# A helical minibinder against a YecA family protein

A tyrosine lies at the centre of this site, on a target helix that has acidic side chains toward one end and nonpolar ones toward the other. The target is a YecA family protein from a Xanthomonadales bacterium, possibly a single domain of it. All structures and outcomes here are computed, so read every effect on binding as a prediction.

Target sequence: MIPYKPFAQQLKDNNVIATPAELHGHASGMLVVNHDMEVSHWIKLILEDYCFEGSNQSKLIPVLTALFDFAKDKLTADNYTFNLLLPADDNELSYRLEALSTWCSIFLTGMAYAGLKSDKNMHNDAHEFILDLEKIAKVDTMSGDSQGEEADFVELVEYVKAGTILLYQEFVQS

Starting binder: MSIADALKDISDRMFRVYLRLIRKVLANGSFDREEKREAIEEILRAFRRAMRSLDGDDDEVDEIIRSLLRR

Backbone model:
Amino acid sequence: MIPYKPFAQQLKDNNVIATPAELHGHASGMLVVNHDMEVSHWIKLILEDYCFEGSNQSKLIPVLTALFDFAKDKLTADNYTFNLLLPADDNELSYRLEALSTWCSIFLTGMAYAGLKSDKNMHNDAHEFILDLEKIAKVDTMSGDSQGEEADFVELVEYVKAGTILLYQEFVQS
Amino acid sequence: MSIADALKDISDRMFRVYLRLIRKVLANGSFDREEKREAIEEILRAFRRAMRSLDGDDDEVDEIIRSLLRR
């Protein structure tokens, strides 16, 4: 288990301009498309795209390796233990929803970076999940429905978790 | 769009996704009986959490578990 807040602080201390949710979403998106992806390739992309010039890359490599390996281990475990890396439930809903929306957006980016093409054949349920990710990535983080919002958030998170596992299983079985 | 709007578009597909995951566990030749049971229980617990806002029938879910594990 990677605790969100301490991990976010490590990223800040090493001048990474991304949140744990962004990095976990990026890694998960690449891994569902290519579960054999080398961690060094992913780290190179992250250092190029998300780090300030002059950051201490030798200190970052172990941190980024740990995140990638965590995502890979949970995704490939075949026991439904994969979870999104999101802020804890004691944070404001708007903050957690923004993290979920960003996770979904960057997950789509990660799949594209790993080579997913728009014409890839897949089961209809997997294809519809990808379309749903695009919708979730655009959800308003300041909802007007206050009474049901926490339950709705939980439902979205569980759907994204289940759909991500489905995508992995669709792509690994081809 | 709002959270509620996104769920309205999504809710019908959620059930099919959970069912597909259960079918994949049942078809997995590398799982022994206990591993299948544990994985299916995790999936169905997630399904209960996801479906509480839709007033799902918990007794029906429990009967599905019993039926799938009766072999």
């Amino acid at each position: 288990m990677i605790p969100y807040k301490p991990f976010a602080q490590q990223l800040k201390d090493n001048n990474v301009i991304a949140t744990p949710a962004e990095l976990h979403g990026h890694a998960s998106g690449m891994l569902v498309v290519n579960h054999d992806m080398e961690v060094s390739h992913w780290i190179k992309l992250i250092l190029e795209d998300y780090c300030f010039e002059g950051s201490n890359q030798s200190k970052l490599i172990p941190v980024l390796t740990a995140l990638f390996d965590f995502a890979k281990d949970k995704l490939t475990a075949d026991n439904y233990t994969f979870n999104l890396l999101l802020p804890a439930d004691d944070n404001e809903l708007s903050y957690r929803l923004e993290a979920l929306s960003t996770w979904c957006s960057i997950f789509l980016t990660g799949m594209a970076y790993a080579g997913l093409k728009s014409d890839k054949n897949m089961h209809n349920d997997a294809h519809e999940f990808i379309l749903d990710l695009e919708k979730i990535a655009k959800v308003d983080t300041m909802s007007g429905d206050s009474q049901g919002e926490e339950a709705d958030f939980v439902e979205l998170v569980e759907y994204v978790k289940a759909g991500t596992i489905l995508l992995y299983q669709e792509f690994v079985q081809s | 769009m709002s959270i509620a709007d996104a769920l309205k578009d999504i809710s019908d597909r959620m059930f099919r996704v959970y069912l597909r995951l259960i079918r994949k566990v049942l078809a997995n030749g590398s799982f022994d009986r206990e591993e299948k049971r544990e994985a299916i229980e995790e999936i169905l617990r997630a399904f209960r959490r996801a479906m509480r806002s839709l007033d799902g029938d918990d007794d029906e879910v429990d009967e599905i578990i019993r039926s799938l594990l009766r072999r």

The tyrosine is Y159, and the binder's first helix covers it with I10, M14 and V17. The second helix reaches target Y80, E155 and E158. The binder has 71 residues, so all higher numbers belong to the target. Each round applies one or more swaps to the parent sequence, the best design so far.

## Along the first helix

Round 1 tries I10V/L21W/E42F, and the modelled interface deteriorates sharply. In the parent, I10 rests on target D132, I136 and Y159, L21 sits among Y80, A162, I165 and L166, and E42 lies against Y80. The variant cannot be placed reliably on the target. Tryptophan may be too bulky for the leucine's niche, but three simultaneous swaps leave the cause open.

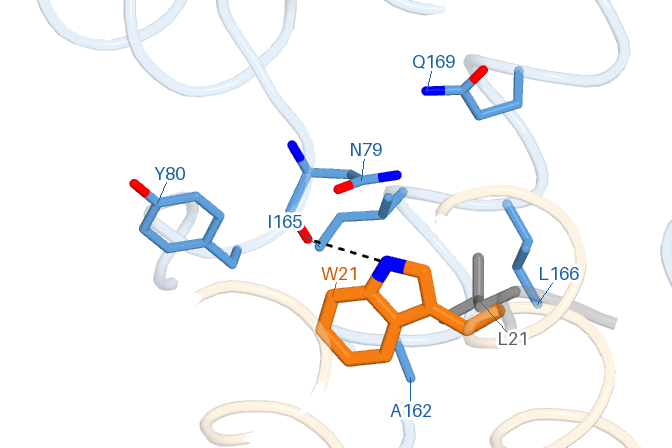
L21W near Y80, A162, I165 and L166, with the old side chain gray, the new one orange and target residues blue. These views use one predicted model apiece and draw its polar contacts as dashes; some don't hold up in repeat predictions, and the text doesn't count them.

Round 2, I10W/R16N/Y18S/F31H, is inferior by the score. W10 keeps target Y159 but trades D132 and I136 for E155. N16 gives up the arginine's salt bridges to D125 and E128, S18 loses the tyrosine's contact with A162 and hydrogen bond to the E158 backbone, and H31 only grazes D78. Any of these losses could contribute.

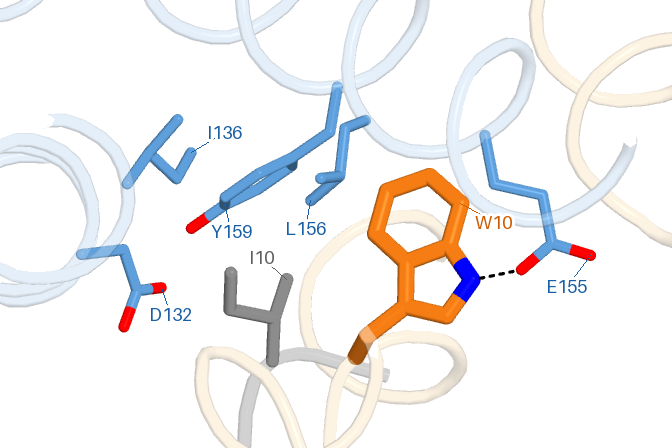
I10W with target D132, I136, E155 and Y159.

In round 3, L21F alone makes the modelled interface deteriorate severely. No dependable bound arrangement emerges, and this time one swap is responsible. The niche formed by target Y80, A162, I165 and L166 probably needs a particular shape as well as a nonpolar occupant, and a rigid ring is a poor substitute for leucine.

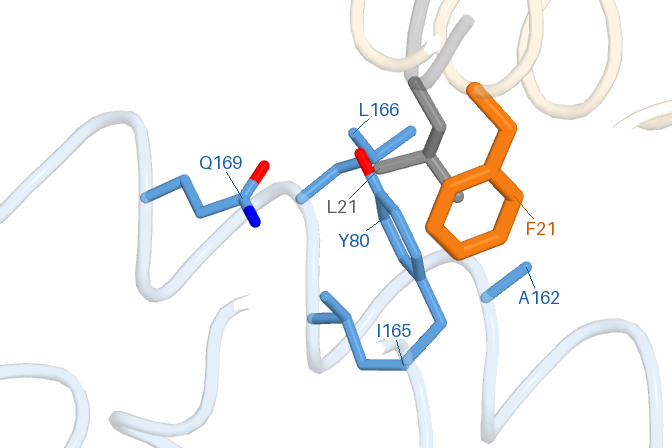
L21F among target Y80, A162, I165 and L166.

With A6L in round 4, the modelled interface improves. Alanine scarcely reaches target V139, whereas leucine lies against K135, I136, V139 and L156. Filling this largely nonpolar patch plausibly outweighs the contacts that binder M1 loses with K135 and I10 with I136. L6 joins the parent sequence.

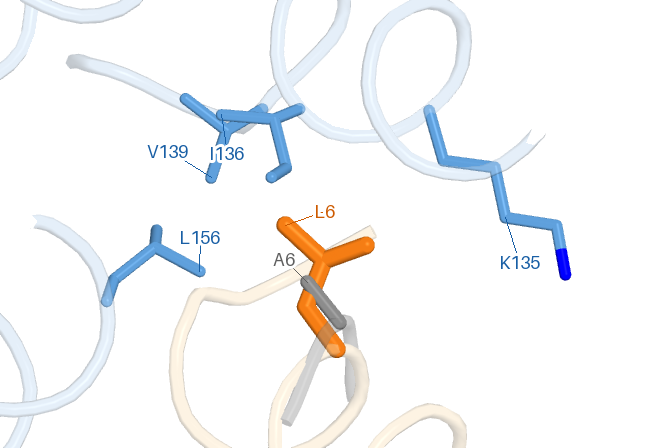
A6L with target K135, I136, V139 and L156.

## The charged flank and its neighbours

Round 5 makes R13Q, which is level with the parent by the score. Arginine forms a salt bridge with target D132 but also sits near the positive K135. Glutamine drops both, keeps contact with E128 and hydrogen-bonds to the D125 backbone, while binder R16 and R20 each lose a salt bridge. The charge at position 13 seems dispensable.

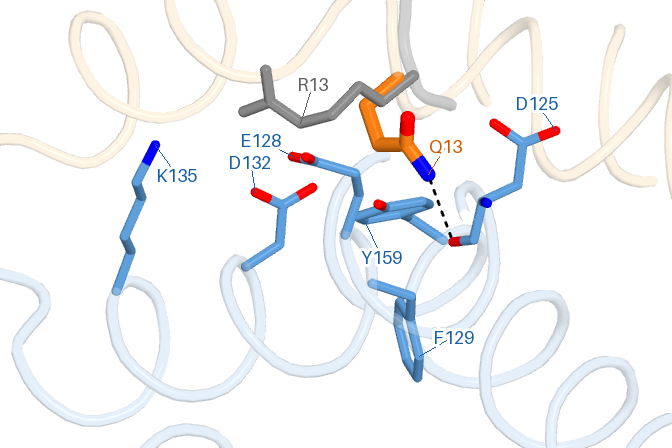
R13Q with target D125, E128, D132 and K135.

For I3V/R13M/F31M, round 6, the modelled interface is essentially unchanged. V3 keeps target D152 and exchanges F153 and L156 for L97, while M31 nearly lets go of D78. M13 replaces the salt bridge with packing against D125, E128, F129 and Y159, again suggesting that this position need not be charged. The parent stays.

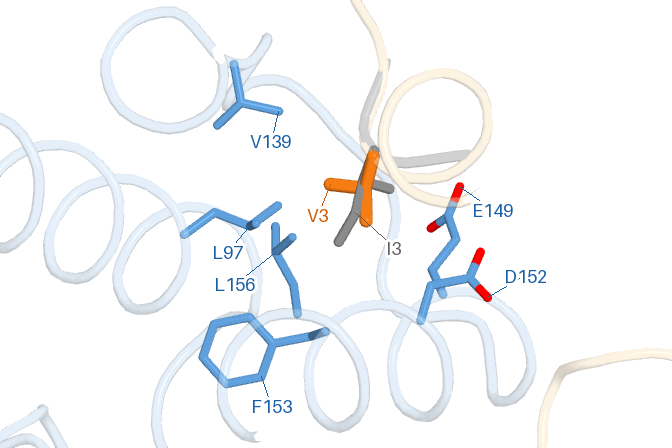
I3V with target L97, D152, F153 and L156.

Round 7 combines I10Y/R13A/L21W/A39G and is far inferior by the score. The parent's I10 touches target Y159, R13 pairs with D132, and L21 and A39 meet Y80, but the variant has no trustworthy pose to compare. A ring at position 21 is suspect after round 3, although glycine could also loosen the second helix.

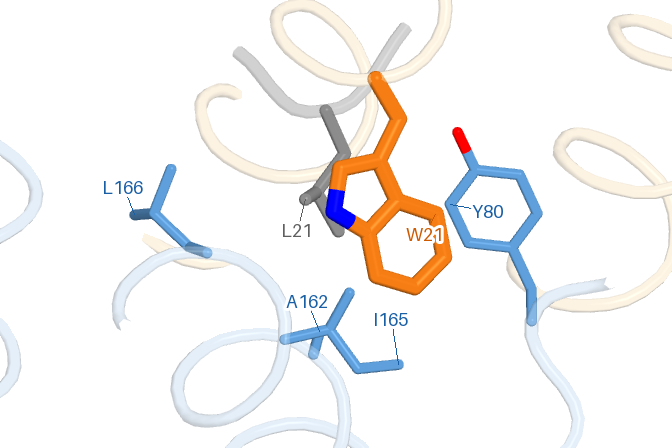
L21W beside target Y80, A162, I165 and L166.

Under L6W/R16I/R20E/R49E in round 8, the modelled interface deteriorates greatly. W6 retains target K135 and V139 but loses I136 and L156. The arginines' salt bridges all disappear: R16 with D125 and E128, R20 with D125, and R49 with E158. E20 also puts a negative charge beside D125. Making the binder more negative against an acidic surface probably hurts, though no swap is tested separately.

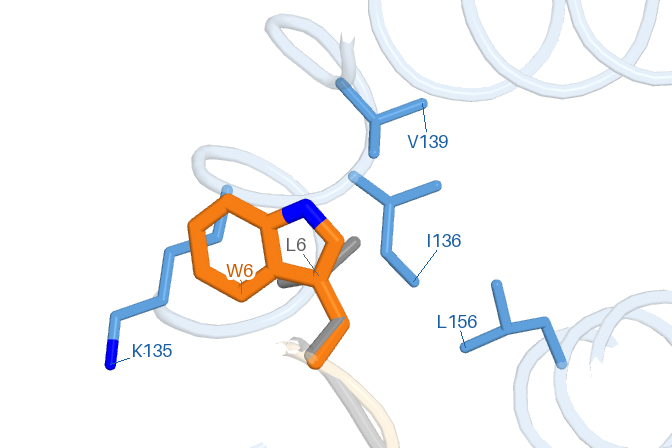
L6W with target K135, I136, V139 and L156.

## The two ends of the binding face

Round 9 brings I3A/L7N/K24S/R52I, a combination superior by the score. A3 keeps only target D152, releasing F153 and L156. N7 still lies against E155 and L156 and adds hydrogen bonds to E155 and the D152 backbone. S24 replaces the lysine's wider contacts, including a salt bridge to E170, with a hydrogen bond to Q169, and I52 leaves A151. Short polar side chains may suit these edges, but the credit cannot be divided. All four swaps carry forward.

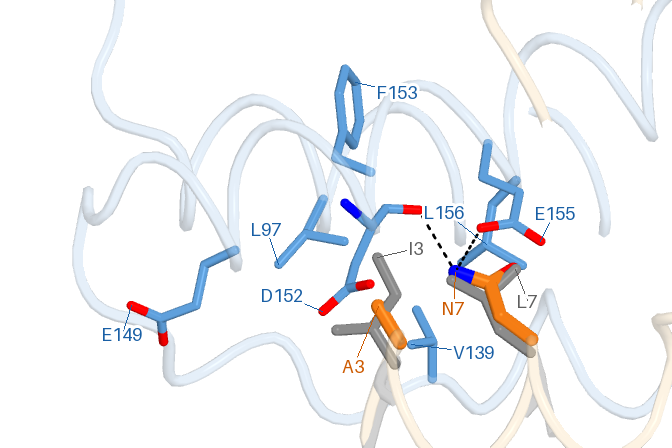
I3A and L7N with target D152, F153, E155 and L156.

L21I/E42L/A46E/L54Y, in round 10, proves inferior by the score. I21 holds target Y80 and I165 but misses A162 and L166, perhaps because isoleucine branches closer to the backbone. E46 gains a salt bridge with K161 at the price of approaching the negative E158. L42 touches Y80 as the glutamate did, and position 54 still has no lasting contact.

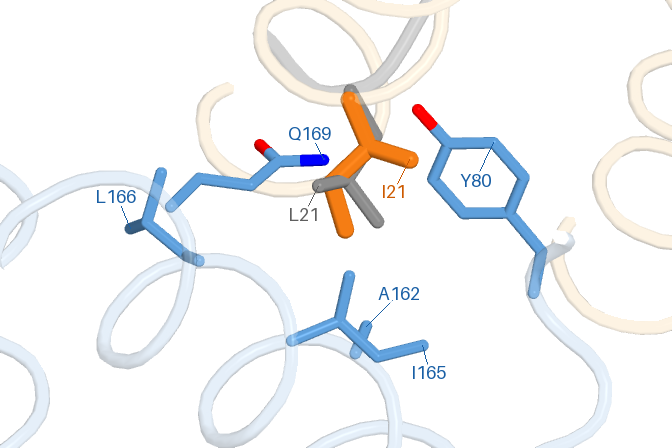
L21I among target Y80, A162, I165 and L166.

Round 11 tests A4T, and the modelled interface holds steady. Alanine only brushes target D152, whereas threonine hydrogen-bonds to it, and binder N7 gains a bond to it too. Such bonds may gain little where water can do the same job. A4 remains.

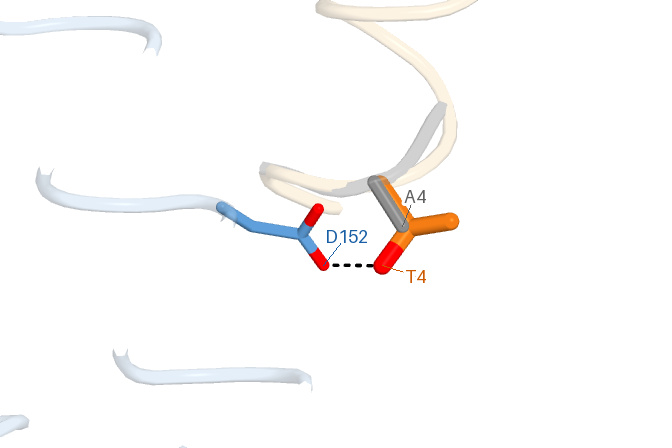
A4T beside target D152.

## Acidic patches and the binder's tip

After R16K in round 12, the design ties with its parent by the score. Lysine keeps the positive charge but neither salt bridge to target D125 and E128. Binder R20 meanwhile gains a salt bridge with E170 and loses its hydrogen bond to H123. The pairings at position 16 appear expendable, at least while its charge is preserved.

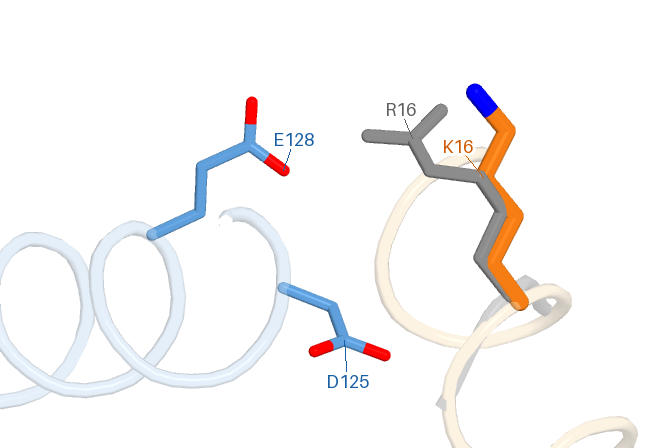
R16K with target D125 and E128.

The modelled interface deteriorates with A3V/N7P/A39L in round 13. V3 adds target L97, E149 and F153, and L39 adds N79 to its contact with Y80. P7 lies against D152, E155 and L156 without the asparagine's hydrogen bonds. Proline also lacks the backbone NH that sustains a helix, so distortion could outweigh the extra packing.

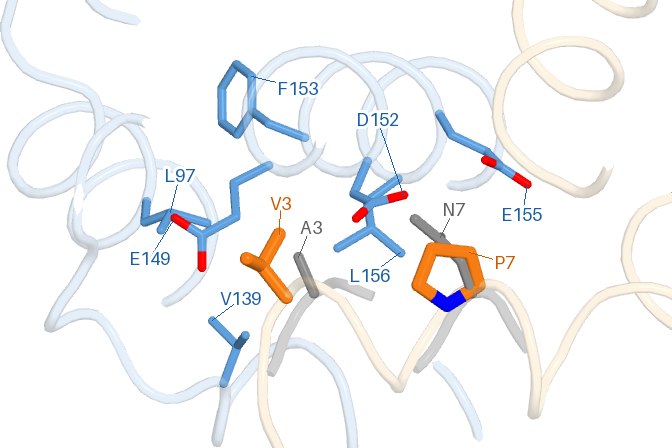
A3V and N7P with target L97, D152, F153, E155 and L156.

Round 14 introduces L54K, with no appreciable change in the modelled interface. Leucine has no persistent target partner, while lysine forms a salt bridge with E155. The cost of ordering and dehydrating a flexible charged side chain may cancel the attraction. The parent keeps L54.

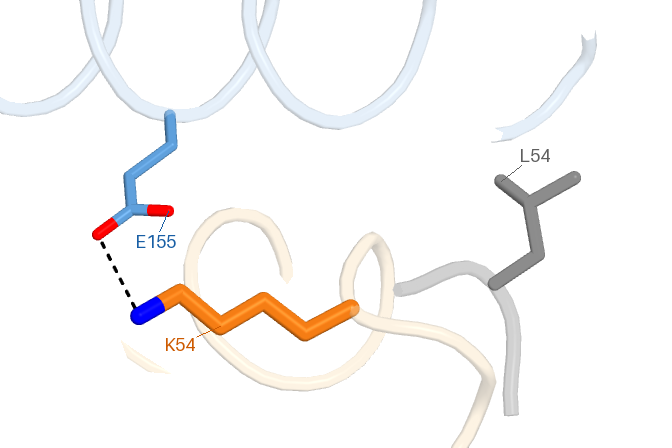
L54K near target E155, with the old binder superimposed on the new pose.

## The nonpolar patches and the loop

Round 15, L6K/R13I/L21Q/L54I, comes out much inferior by the score. No credible complex is found, so only the old contacts can guide us. K6 would bring a positive charge to the patch beside target K135, and Q21 a polar amide to the niche at I165 and L166. Either could be costly. R13I also removes the partner of D132, while position 54 has no steady contact to lose.

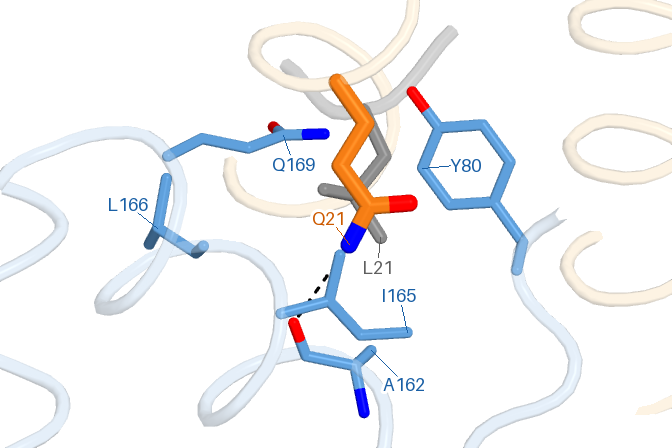
L21Q among target Y80, A162, I165 and L166.

In round 16 the swaps are N7L/V25I/F31L, and the modelled interface improves. The restored L7 rests on target D152 and E155 in place of the asparagine's hydrogen bonds. I25 keeps the valine's contact with Y80, loop residue 31 moves from D78 to N79 and Y80, and binder S24 gains hydrogen bonds to Y80. A closer fit around that tyrosine may explain the gain, though no swap is isolated. All three are retained.

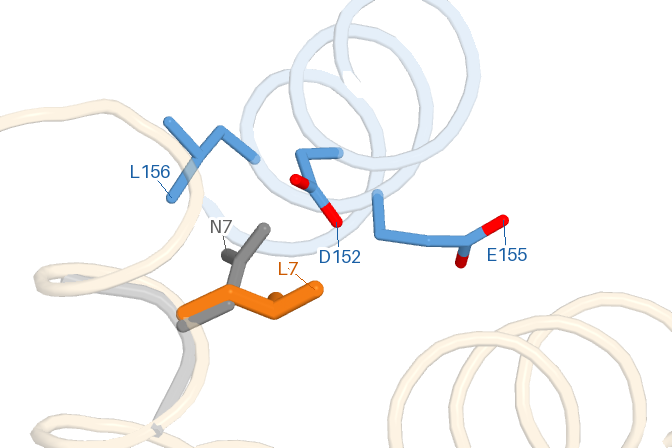
N7L with target D152, E155 and L156.

## What the target wants from a binder

The round 16 design is the best overall, far superior to the start by the score, with a confidently predicted interface. Its net changes are I3A/A6L/K24S/V25I/F31L/R52I.

Final binder: MSAADLLKDISDRMFRVYLRLIRSILANGSLDREEKREAIEEILRAFRRAMISLDGDDDEVDEIIRSLLRR

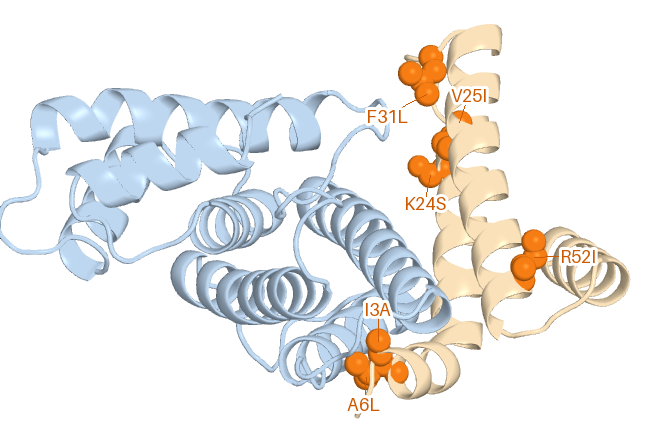
The final complex, with the target pale blue, the binder pale orange and side chains that differ from the start as orange spheres.

The predictions favor a helix with a well-fitted nonpolar face. The strongest evidence is for leucine at binder position 21, against target A162 and I165, and at position 6, against K135, V139 and L156. Between them, I10, M14 and V17 cover Y159, although their individual contributions are untested. Around target Y80, the best model places a small polar S24, a hydrogen-bonding N28 and the aliphatic I25, L31 and A39.

The predictions also favor keeping positive side chains at positions 16, 20 and 49, facing target D125, E128, E155 and E158. Position 13 tolerates glutamine or methionine, and position 7 appears in improved designs as both asparagine and leucine. An extra hydrogen bond at 4 or salt bridge at 54 brings no predicted benefit.

Above all, the models argue against an aromatic ring at position 21. On weaker evidence from combined swaps, they also disfavor isoleucine or glutamine there, tryptophan or lysine at 6, rings at 10, proline at 7, and glutamates aimed at the target's acidic patches.